The starting design is a 72-residue minibinder aimed at a bacterial plasmid stabilization system protein.

Target: MRVDWTATALSDLDAIHAFIAADSPHYATAVVDRFTARCTQISAFPYSGEMVPEYQREDIREVLEYSYRMIYLVAQPVTWVLAVVHGAKPLPETPPTP

Starting design: QPERFSTEEVVVKLLRTAKRYILRNGEPDEETRRALRELKRKVRRELRYLEENPDAREELLEAVRELAREFD

The predicted pose of the binder on its target:
Amino acid sequence: MRVDWTATALSDLDAIHAFIAADSPHYATAVVDRFTARCTQISAFPYSGEMVPEYQREDIREVLEYSYRMIYLVAQPVTWVLAVVHGAKPLPETPPTP
Amino acid sequence: QPERFSTEEVVVKLLRTAKRYILRNGEPDEETRRALRELKRKVRRELRYLEENPDAREELLEAVRELAREFD
Repeated sequence: MRVDWTATALSDLDAIHAFIAADSPHYATAVVDRFTARCTQISAFPYSGEMVPEYQREDIREVLEYSYRMIYLVAQPVTWVLAVVHGAKPLPETPPTP
Repeated sequence: QPERFSTEEVVVKLLRTAKRYILRNGEPDEETRRALRELKRKVRRELRYLEENPDAREELLEAVRELAREFD
């Protein structure tokens, strides 16, 4: 299934990359592989992520990478990455939309 | 139309960003040189992937080609 990213999700990812990369050159390159692997996973197995507990919707799932929640919507024929948020941050009351 | 980015566009952006962070101010030490070699391999792998993909956008393919040339 095709995986597309919202502008919000891409902005989230950029900020996370900057934060992780500040520690070392190794982490700057490692982020590429880690998030690429998660995209491959949800492309092949859209329901392999867990249901997001805050929203209780079968079509809104999450996978974890580092301490971040990669929140996505299964909306055939496309899976949308909606946000990438730190696990300690509260989510908005209403799920993000594409 | 909602703004959307393909995963391929996101991966190319991550590769470009990684290069920028690795090459920020200062002389490269051994860890930095190792990270650059690793990134070069990832860029070349992504280039092969896009060249073999008939749906790859030409603009994206050219961006990765430029990135690959910067390691030569």

The binder's short strand pairs with the target's strand, backbone to backbone, from binder Phe5 to target Trp5. Its first helix lays Val10 and Leu14 against a surface formed by the target's Trp5, Leu10, Leu13, His17 and Val32. From its second helix, Lys42 and Arg45 form salt bridges with the target's Asp33. Every structure and binding effect here is predicted by computation, not measured.

## Step 1: positions 10, 15 and 38

How do the binder swaps V10T, L15I and E38S change affinity for the target?

Result: They probably lower it sharply, by prediction. The variant has no reliable pose to inspect. Val10 rested on the target's Trp5 and Leu10, where threonine's hydroxyl may be unwelcome, but Leu15's contact with target Val32 and Glu38's hydrogen bond to target Thr29 are also at stake.

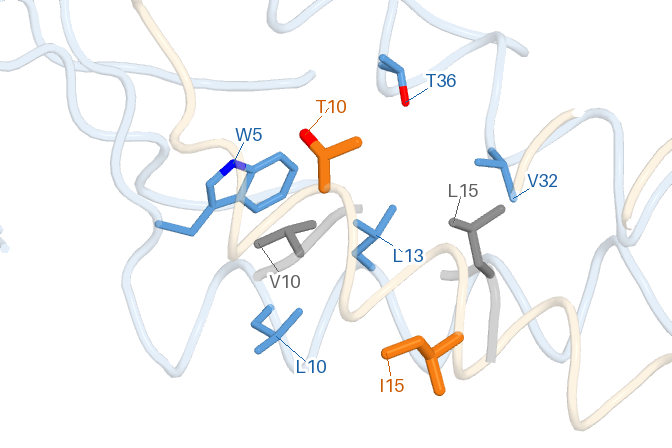
V10T and L15I, overlaid on the earlier pose near target Trp5, Leu10 and Val32, with old side chains gray, new ones orange and target residues blue. Dashes in these pictures mark polar contacts in a single prediction; a bond that most other predictions lack is treated as absent in the text.

## Step 2: positions 2, 5 and 32

Is the interaction likely to be reinforced by P2K, F5M and T32W?

Result: No, it is predicted to be badly undermined. Met5 keeps the strand pairing but loses Phe5's contact with target Ala7, and the binder's Val10 and Lys13 leave target Leu10. A flat ring may organize this corner better than a flexible chain. Lys2 finds no lasting partner, while Trp32 settles on target Pro25.

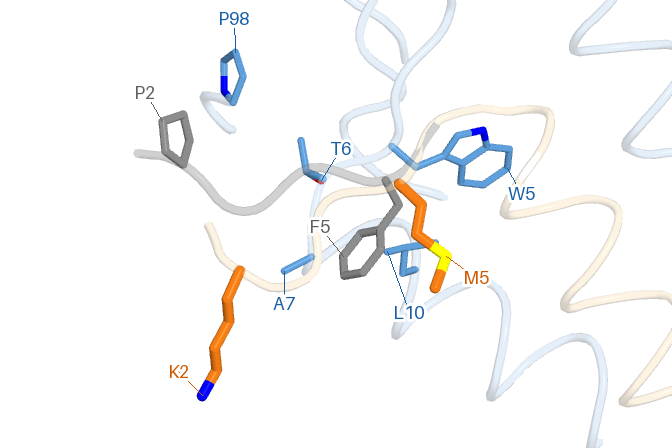
F5M and P2K, with target Trp5, Ala7, Leu10 and Pro98.

## Step 3: positions 5, 18 and 27

Which direction does binding move with F5Y, A18S and E27L?

Result: Upward, in the prediction, and this becomes the running best. Tyr5 preserves the ring's contacts. Where Ala18 merely touched target Ala28, Ser18 adds hydrogen bonds to that residue's backbone and to target His17. Leu27, replacing an unengaged loop glutamate, takes over target Pro25 from the binder's Glu31 and Ala35. Any of these swaps could contribute.

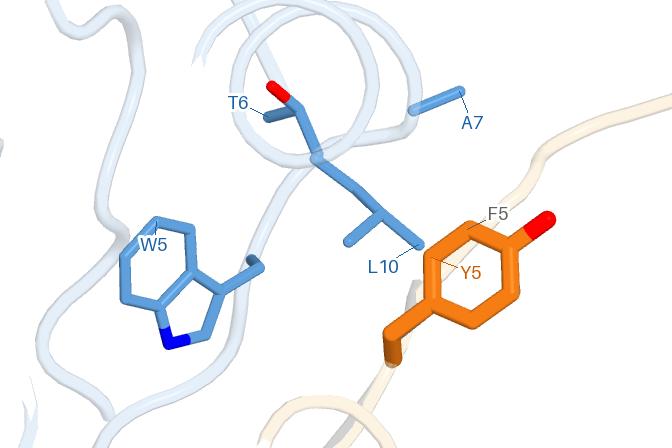
F5Y beside target Trp5, Ala7 and Leu10.

## Step 4: positions 4, 15 and 24

How do R4S, L15I and R24V change affinity?

Result: They are expected to lower it. Ser4 still touches target Trp80 and escapes the like charge of target Arg2, but gives up Arg4's salt bridge to target Asp4. Ile15 stays on target Val32, and position 24 remains unengaged. The lost bridge may matter, as may the binder's Leu27 slipping off target Pro25.

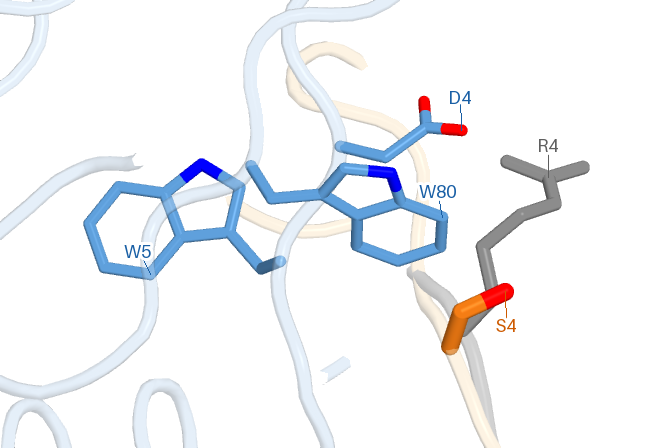
R4S with target Asp4, Trp5 and Trp80.

## Step 5: positions 15 and 25

Is the interaction likely to be reinforced by L15Y and N25A?

Result: Yes, the modelled interaction is stronger, and both swaps join the running best. Leu15 touched target Val32; Tyr15 instead lies against target Thr29 and Asp33 and hydrogen-bonds to the aspartate. A ring tipped with a hydroxyl plausibly suits this partly polar patch.

Unlike Asn25, Ala25 nestles against target Pro25, which binder Leu27 releases. The binder's Ser18 switches from target Ala28 to Thr29, and its Val11 reaches target Thr36. Neither swap can take sole credit.

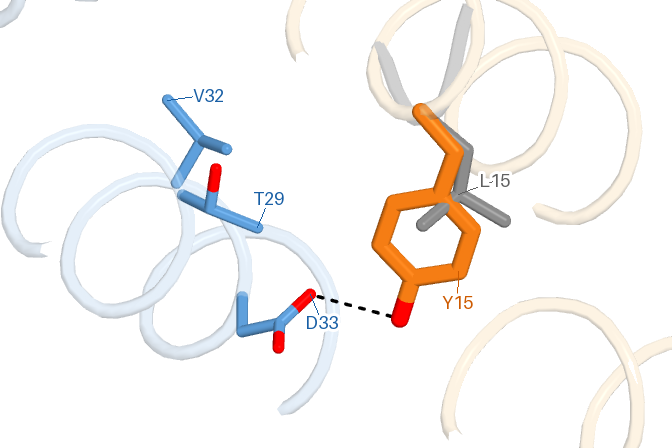
L15Y beside target Thr29, Val32 and Asp33.

## Step 6: positions 7, 53 and 61

Which direction does binding move with T7V, N53R and L61V?

Result: Nowhere; predicted binding stays about flat, so the running best stands. Thr7, in the first helix, hydrogen-bonded to the target's Val3 backbone and Trp5. Val7 loses those bonds but fits against target Val3 and Cys39, so nonpolar contact may compensate. Positions 53 and 61 stay clear of the target.

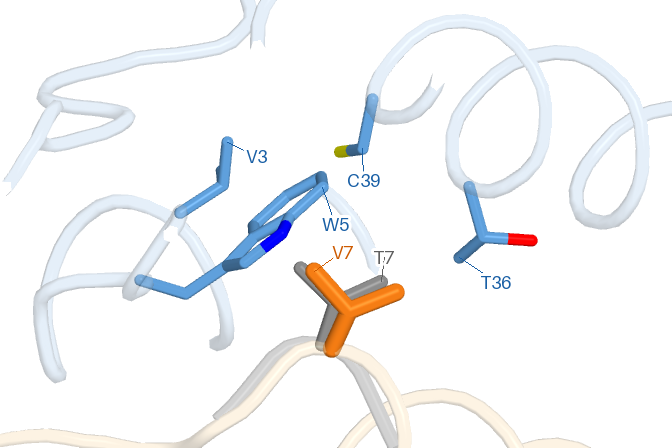
T7V among target Val3, Trp5, Thr36 and Cys39.

## Step 7: positions 3, 10 and 38

How do E3R, V10F and E38D change affinity?

Result: They are predicted to lower it greatly, leaving no dependable pose. Phenylalanine may crowd Val10's space against target Trp5 and Leu10. Glu38 hydrogen-bonds to target His26 in the running best, and the shorter aspartate might not reach. Glu3 bound target Ala7 through its backbone, which arginine could in principle also do.

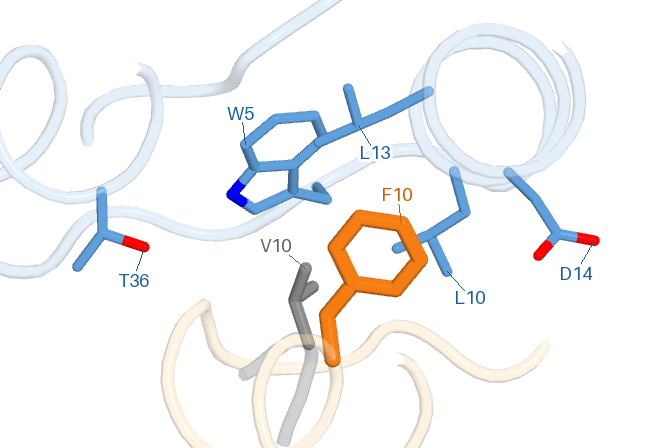
V10F near target Trp5, Leu10 and Leu13.

## Step 8: positions 18 and 38

Is the interaction likely to be reinforced by S18L and E38M?

Result: No, it is computed to be severely weakened. Leu18 touches target Pro25, Ala28 and Thr29 but cannot make Ser18's hydrogen bonds. Met38 likewise touches target His26 without bonding to it, and binder Tyr15 loses its bond to target Asp33. Extra nonpolar contact seems a poor trade for this polar network.

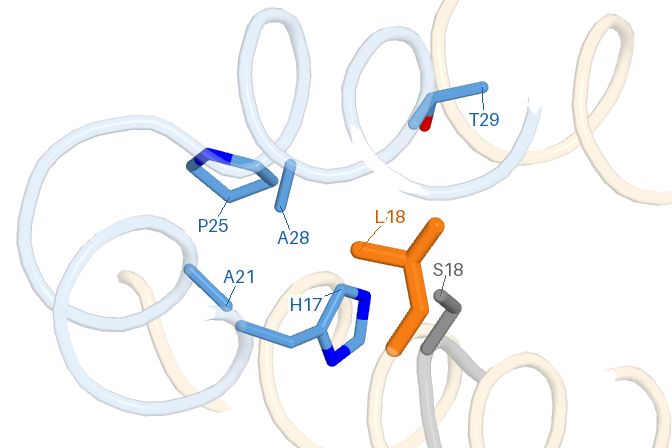
S18L among target His17, Pro25, Ala28 and Thr29.

## Step 9: positions 22, 38 and 42

Which direction does binding move with I22V, E38L and K42P?

Result: Steeply downward, as modelled. Val22 sits closer to target Pro25, but Leu38 gives up the hydrogen bond to target His26. Pro42 removes Lys42's salt bridge to target Asp33 and may distort the second helix, since proline lacks a backbone NH. The binder's Tyr15 also leaves that aspartate.

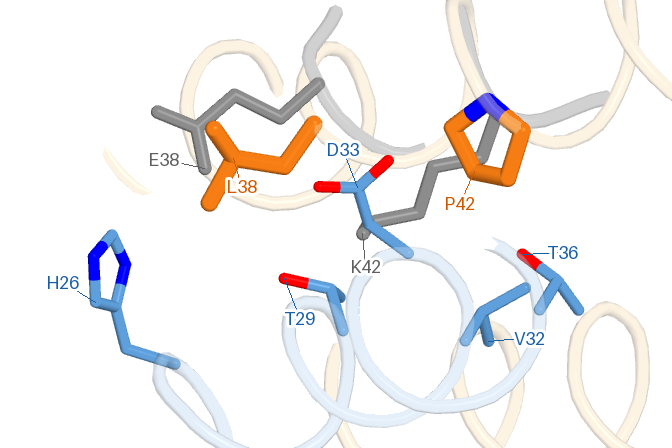
K42P and E38L near target His26, Thr29 and Asp33, with the old binder overlaid on the new pose.

## Step 10: positions 14 and 17

How do L14M and T17P change affinity?

Result: They probably cut it substantially, going by the model. Met14 keeps target His17 and Val32 but exchanges target Leu13 for Asp14. Pro17 only grazes target His17, on which Thr17 rested, and may kink the first helix. That could explain why binder Tyr15 no longer lies against target Asp33, though methionine may share the blame.

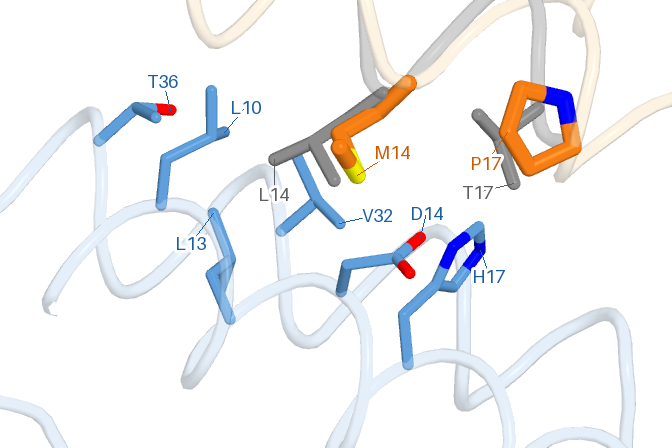
L14M and T17P with target Leu13, Asp14, His17 and Val32.

## Step 11: positions 3 and 11

Is the interaction likely to be reinforced by E3D and V11L?

Result: No, it is predicted to be left much as it is, and neither swap is kept. Asp3 retains the backbone bond to target Ala7, and Leu11 touches target Thr36 as Val11 did. The salt bridge from binder Lys13 to target Asp14 disappears, suggesting it is not essential.

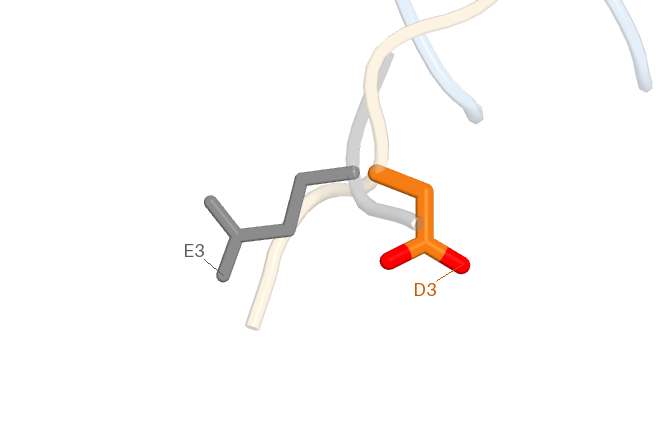
E3D, with no target residue near enough to be drawn.

## Step 12: positions 17 and 55

Which direction does binding move with T17A and D55E?

Result: Nowhere much, by computation, so the running best remains. Ala17 only brushes target His17, and loop position 55 stays out of contact. Thr17's contact therefore looks dispensable. Since alanine favors helices, this fits the idea that proline's trouble in step 10 concerned the backbone.

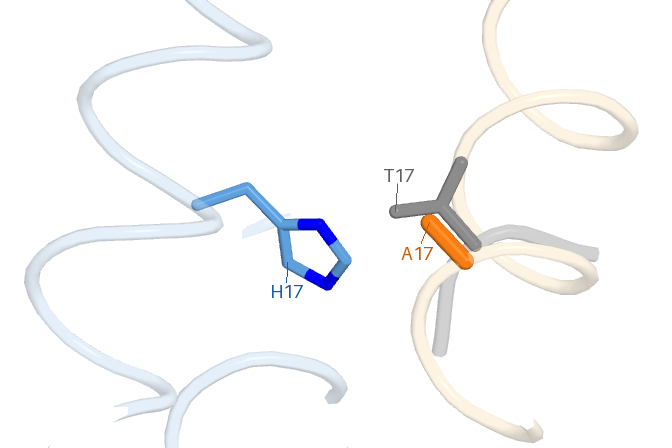
T17A next to target His17.

## Step 13: positions 22 and 38

How do I22A and E38A change affinity?

Result: They are expected to lower it by a wide margin. Ala22 sits against target Pro25, which Ile22 scarcely reached. Ala38 loses target His26 altogether, and binder Tyr15's bond to target Asp33 goes too. Glu38's removal is a recurring suspect, although it is never swapped alone.

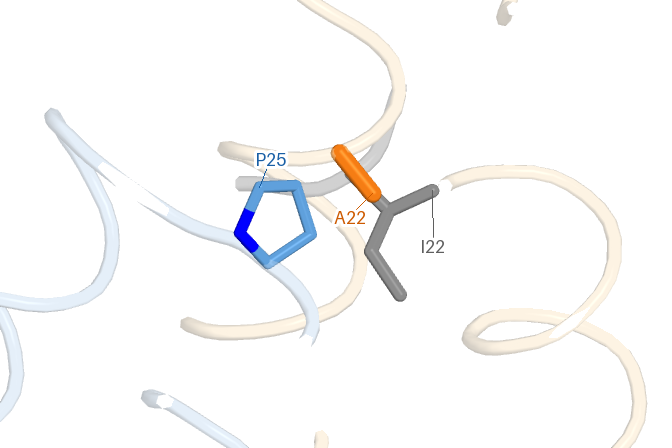
I22A beside target Pro25.

## Step 14: positions 3, 5 and 13

Is the interaction likely to be reinforced by E3V, Y5N and K13N?

Result: No, the prediction is a heavy loss, with no credible pose. Asn5 lacks the ring that covered target Ala7 and Leu10. Asn13 lacks the long, charged chain that touched target Leu10 and paired with target Asp14. Stripping cover from that leucine may be the problem; Val3's effect on the backbone bond to target Ala7 is unknown.

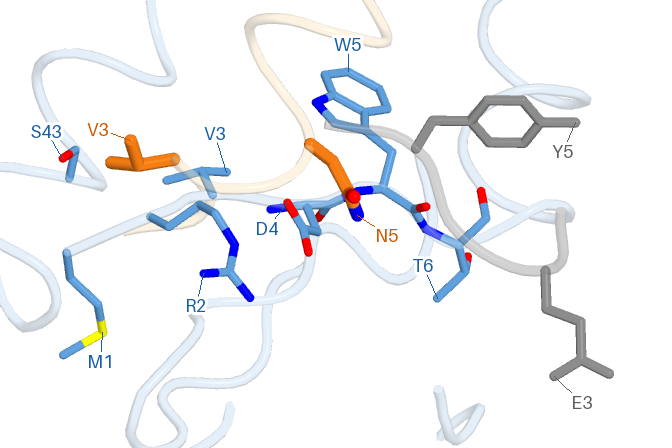
Y5N and E3V, overlaid on the earlier pose near target Val3, Asp4, Trp5 and Thr6.

## Step 15: positions 15, 17 and 38

Which direction does binding move with Y15K, T17I and E38A?

Result: Far downward, in the model, and the pose becomes too uncertain to read. Lys15 could in principle pair with target Asp33, but lacks tyrosine's flat face against target Thr29. Ile17 adds bulk beside target His17, and Ala38 cannot bond to target His26. Their shares cannot be separated.

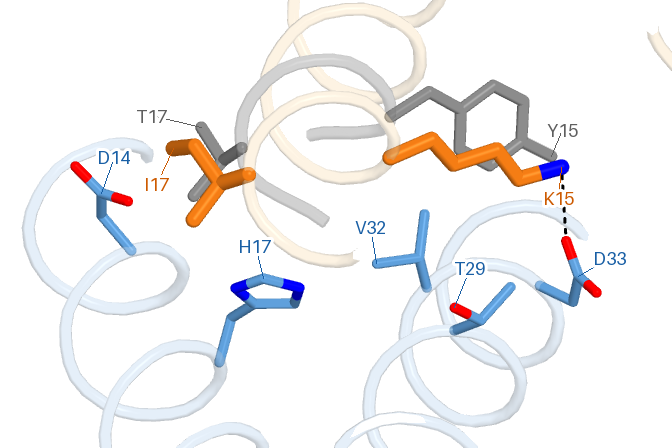
Y15K and T17I with target His17, Thr29 and Asp33.

## Step 16: positions 4 and 45

How do R4Y and R45H change affinity?

Result: They probably leave predicted affinity about unchanged, and are not kept. Tyr4 retains target Trp80, adds target Pro98 and removes the like charge near target Arg2. His45 gives up what had become only a faint contact with target Asp33. Neither arginine seems indispensable.

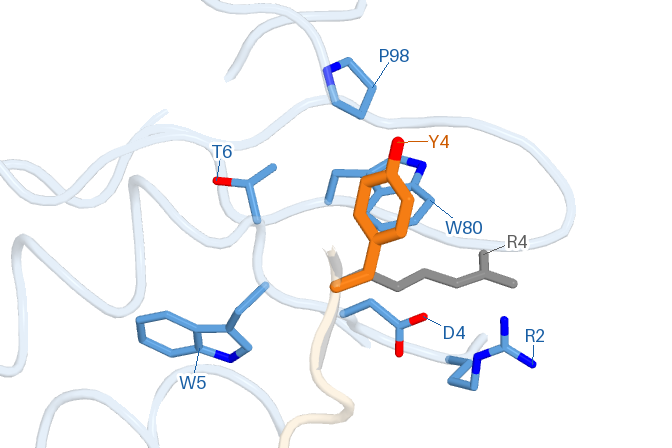
R4Y near target Arg2, Trp80 and Pro98.

## The final design

The overall best is the design from step 5, carrying F5Y, L15Y, A18S, N25A and E27L. It has a confidently modelled interface and is predicted to bind far better than the start.

Final design: QPERYSTEEVVVKLYRTSKRYILRAGLPDEETRRALRELKRKVRRELRYLEENPDAREELLEAVRELAREFD

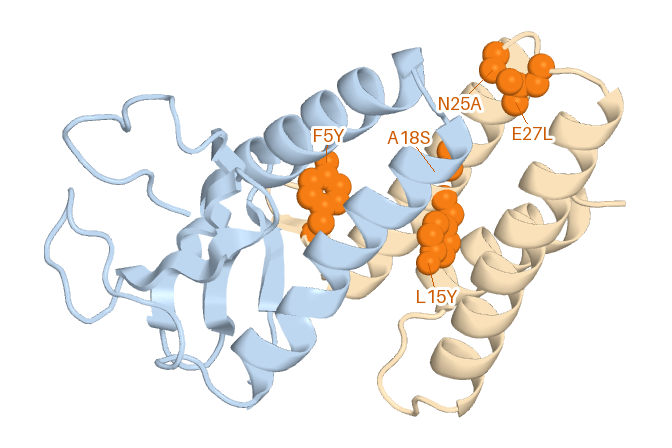
The final complex, with the target pale blue, the binder pale orange and side chains that differ from the start as orange spheres.

What does this target want? Because the swaps come in groups, the preferences are inferred. The predictions favor a strand paired with target Trp5, an aromatic ring at binder position 5 over target Ala7 and Leu10, a compact nonpolar valine at position 10, and leucine at 14 against target Leu13 and Val32.

Farther along, they favor polar partners: binder Ser18 for target His17 and Thr29, binder Tyr15 and Lys42 for target Asp33, and binder Glu38 for target His26, with a small alanine at position 25 against target Pro25.

Binder positions 3, 4, 7, 11, 17 and 45 each tolerate some change. The predictions argue against losing the ring at 5, adding polarity or bulk at 10, trading the hydrogen bonds at 18 and 38 for nonpolar contact, and placing proline within either contacting helix.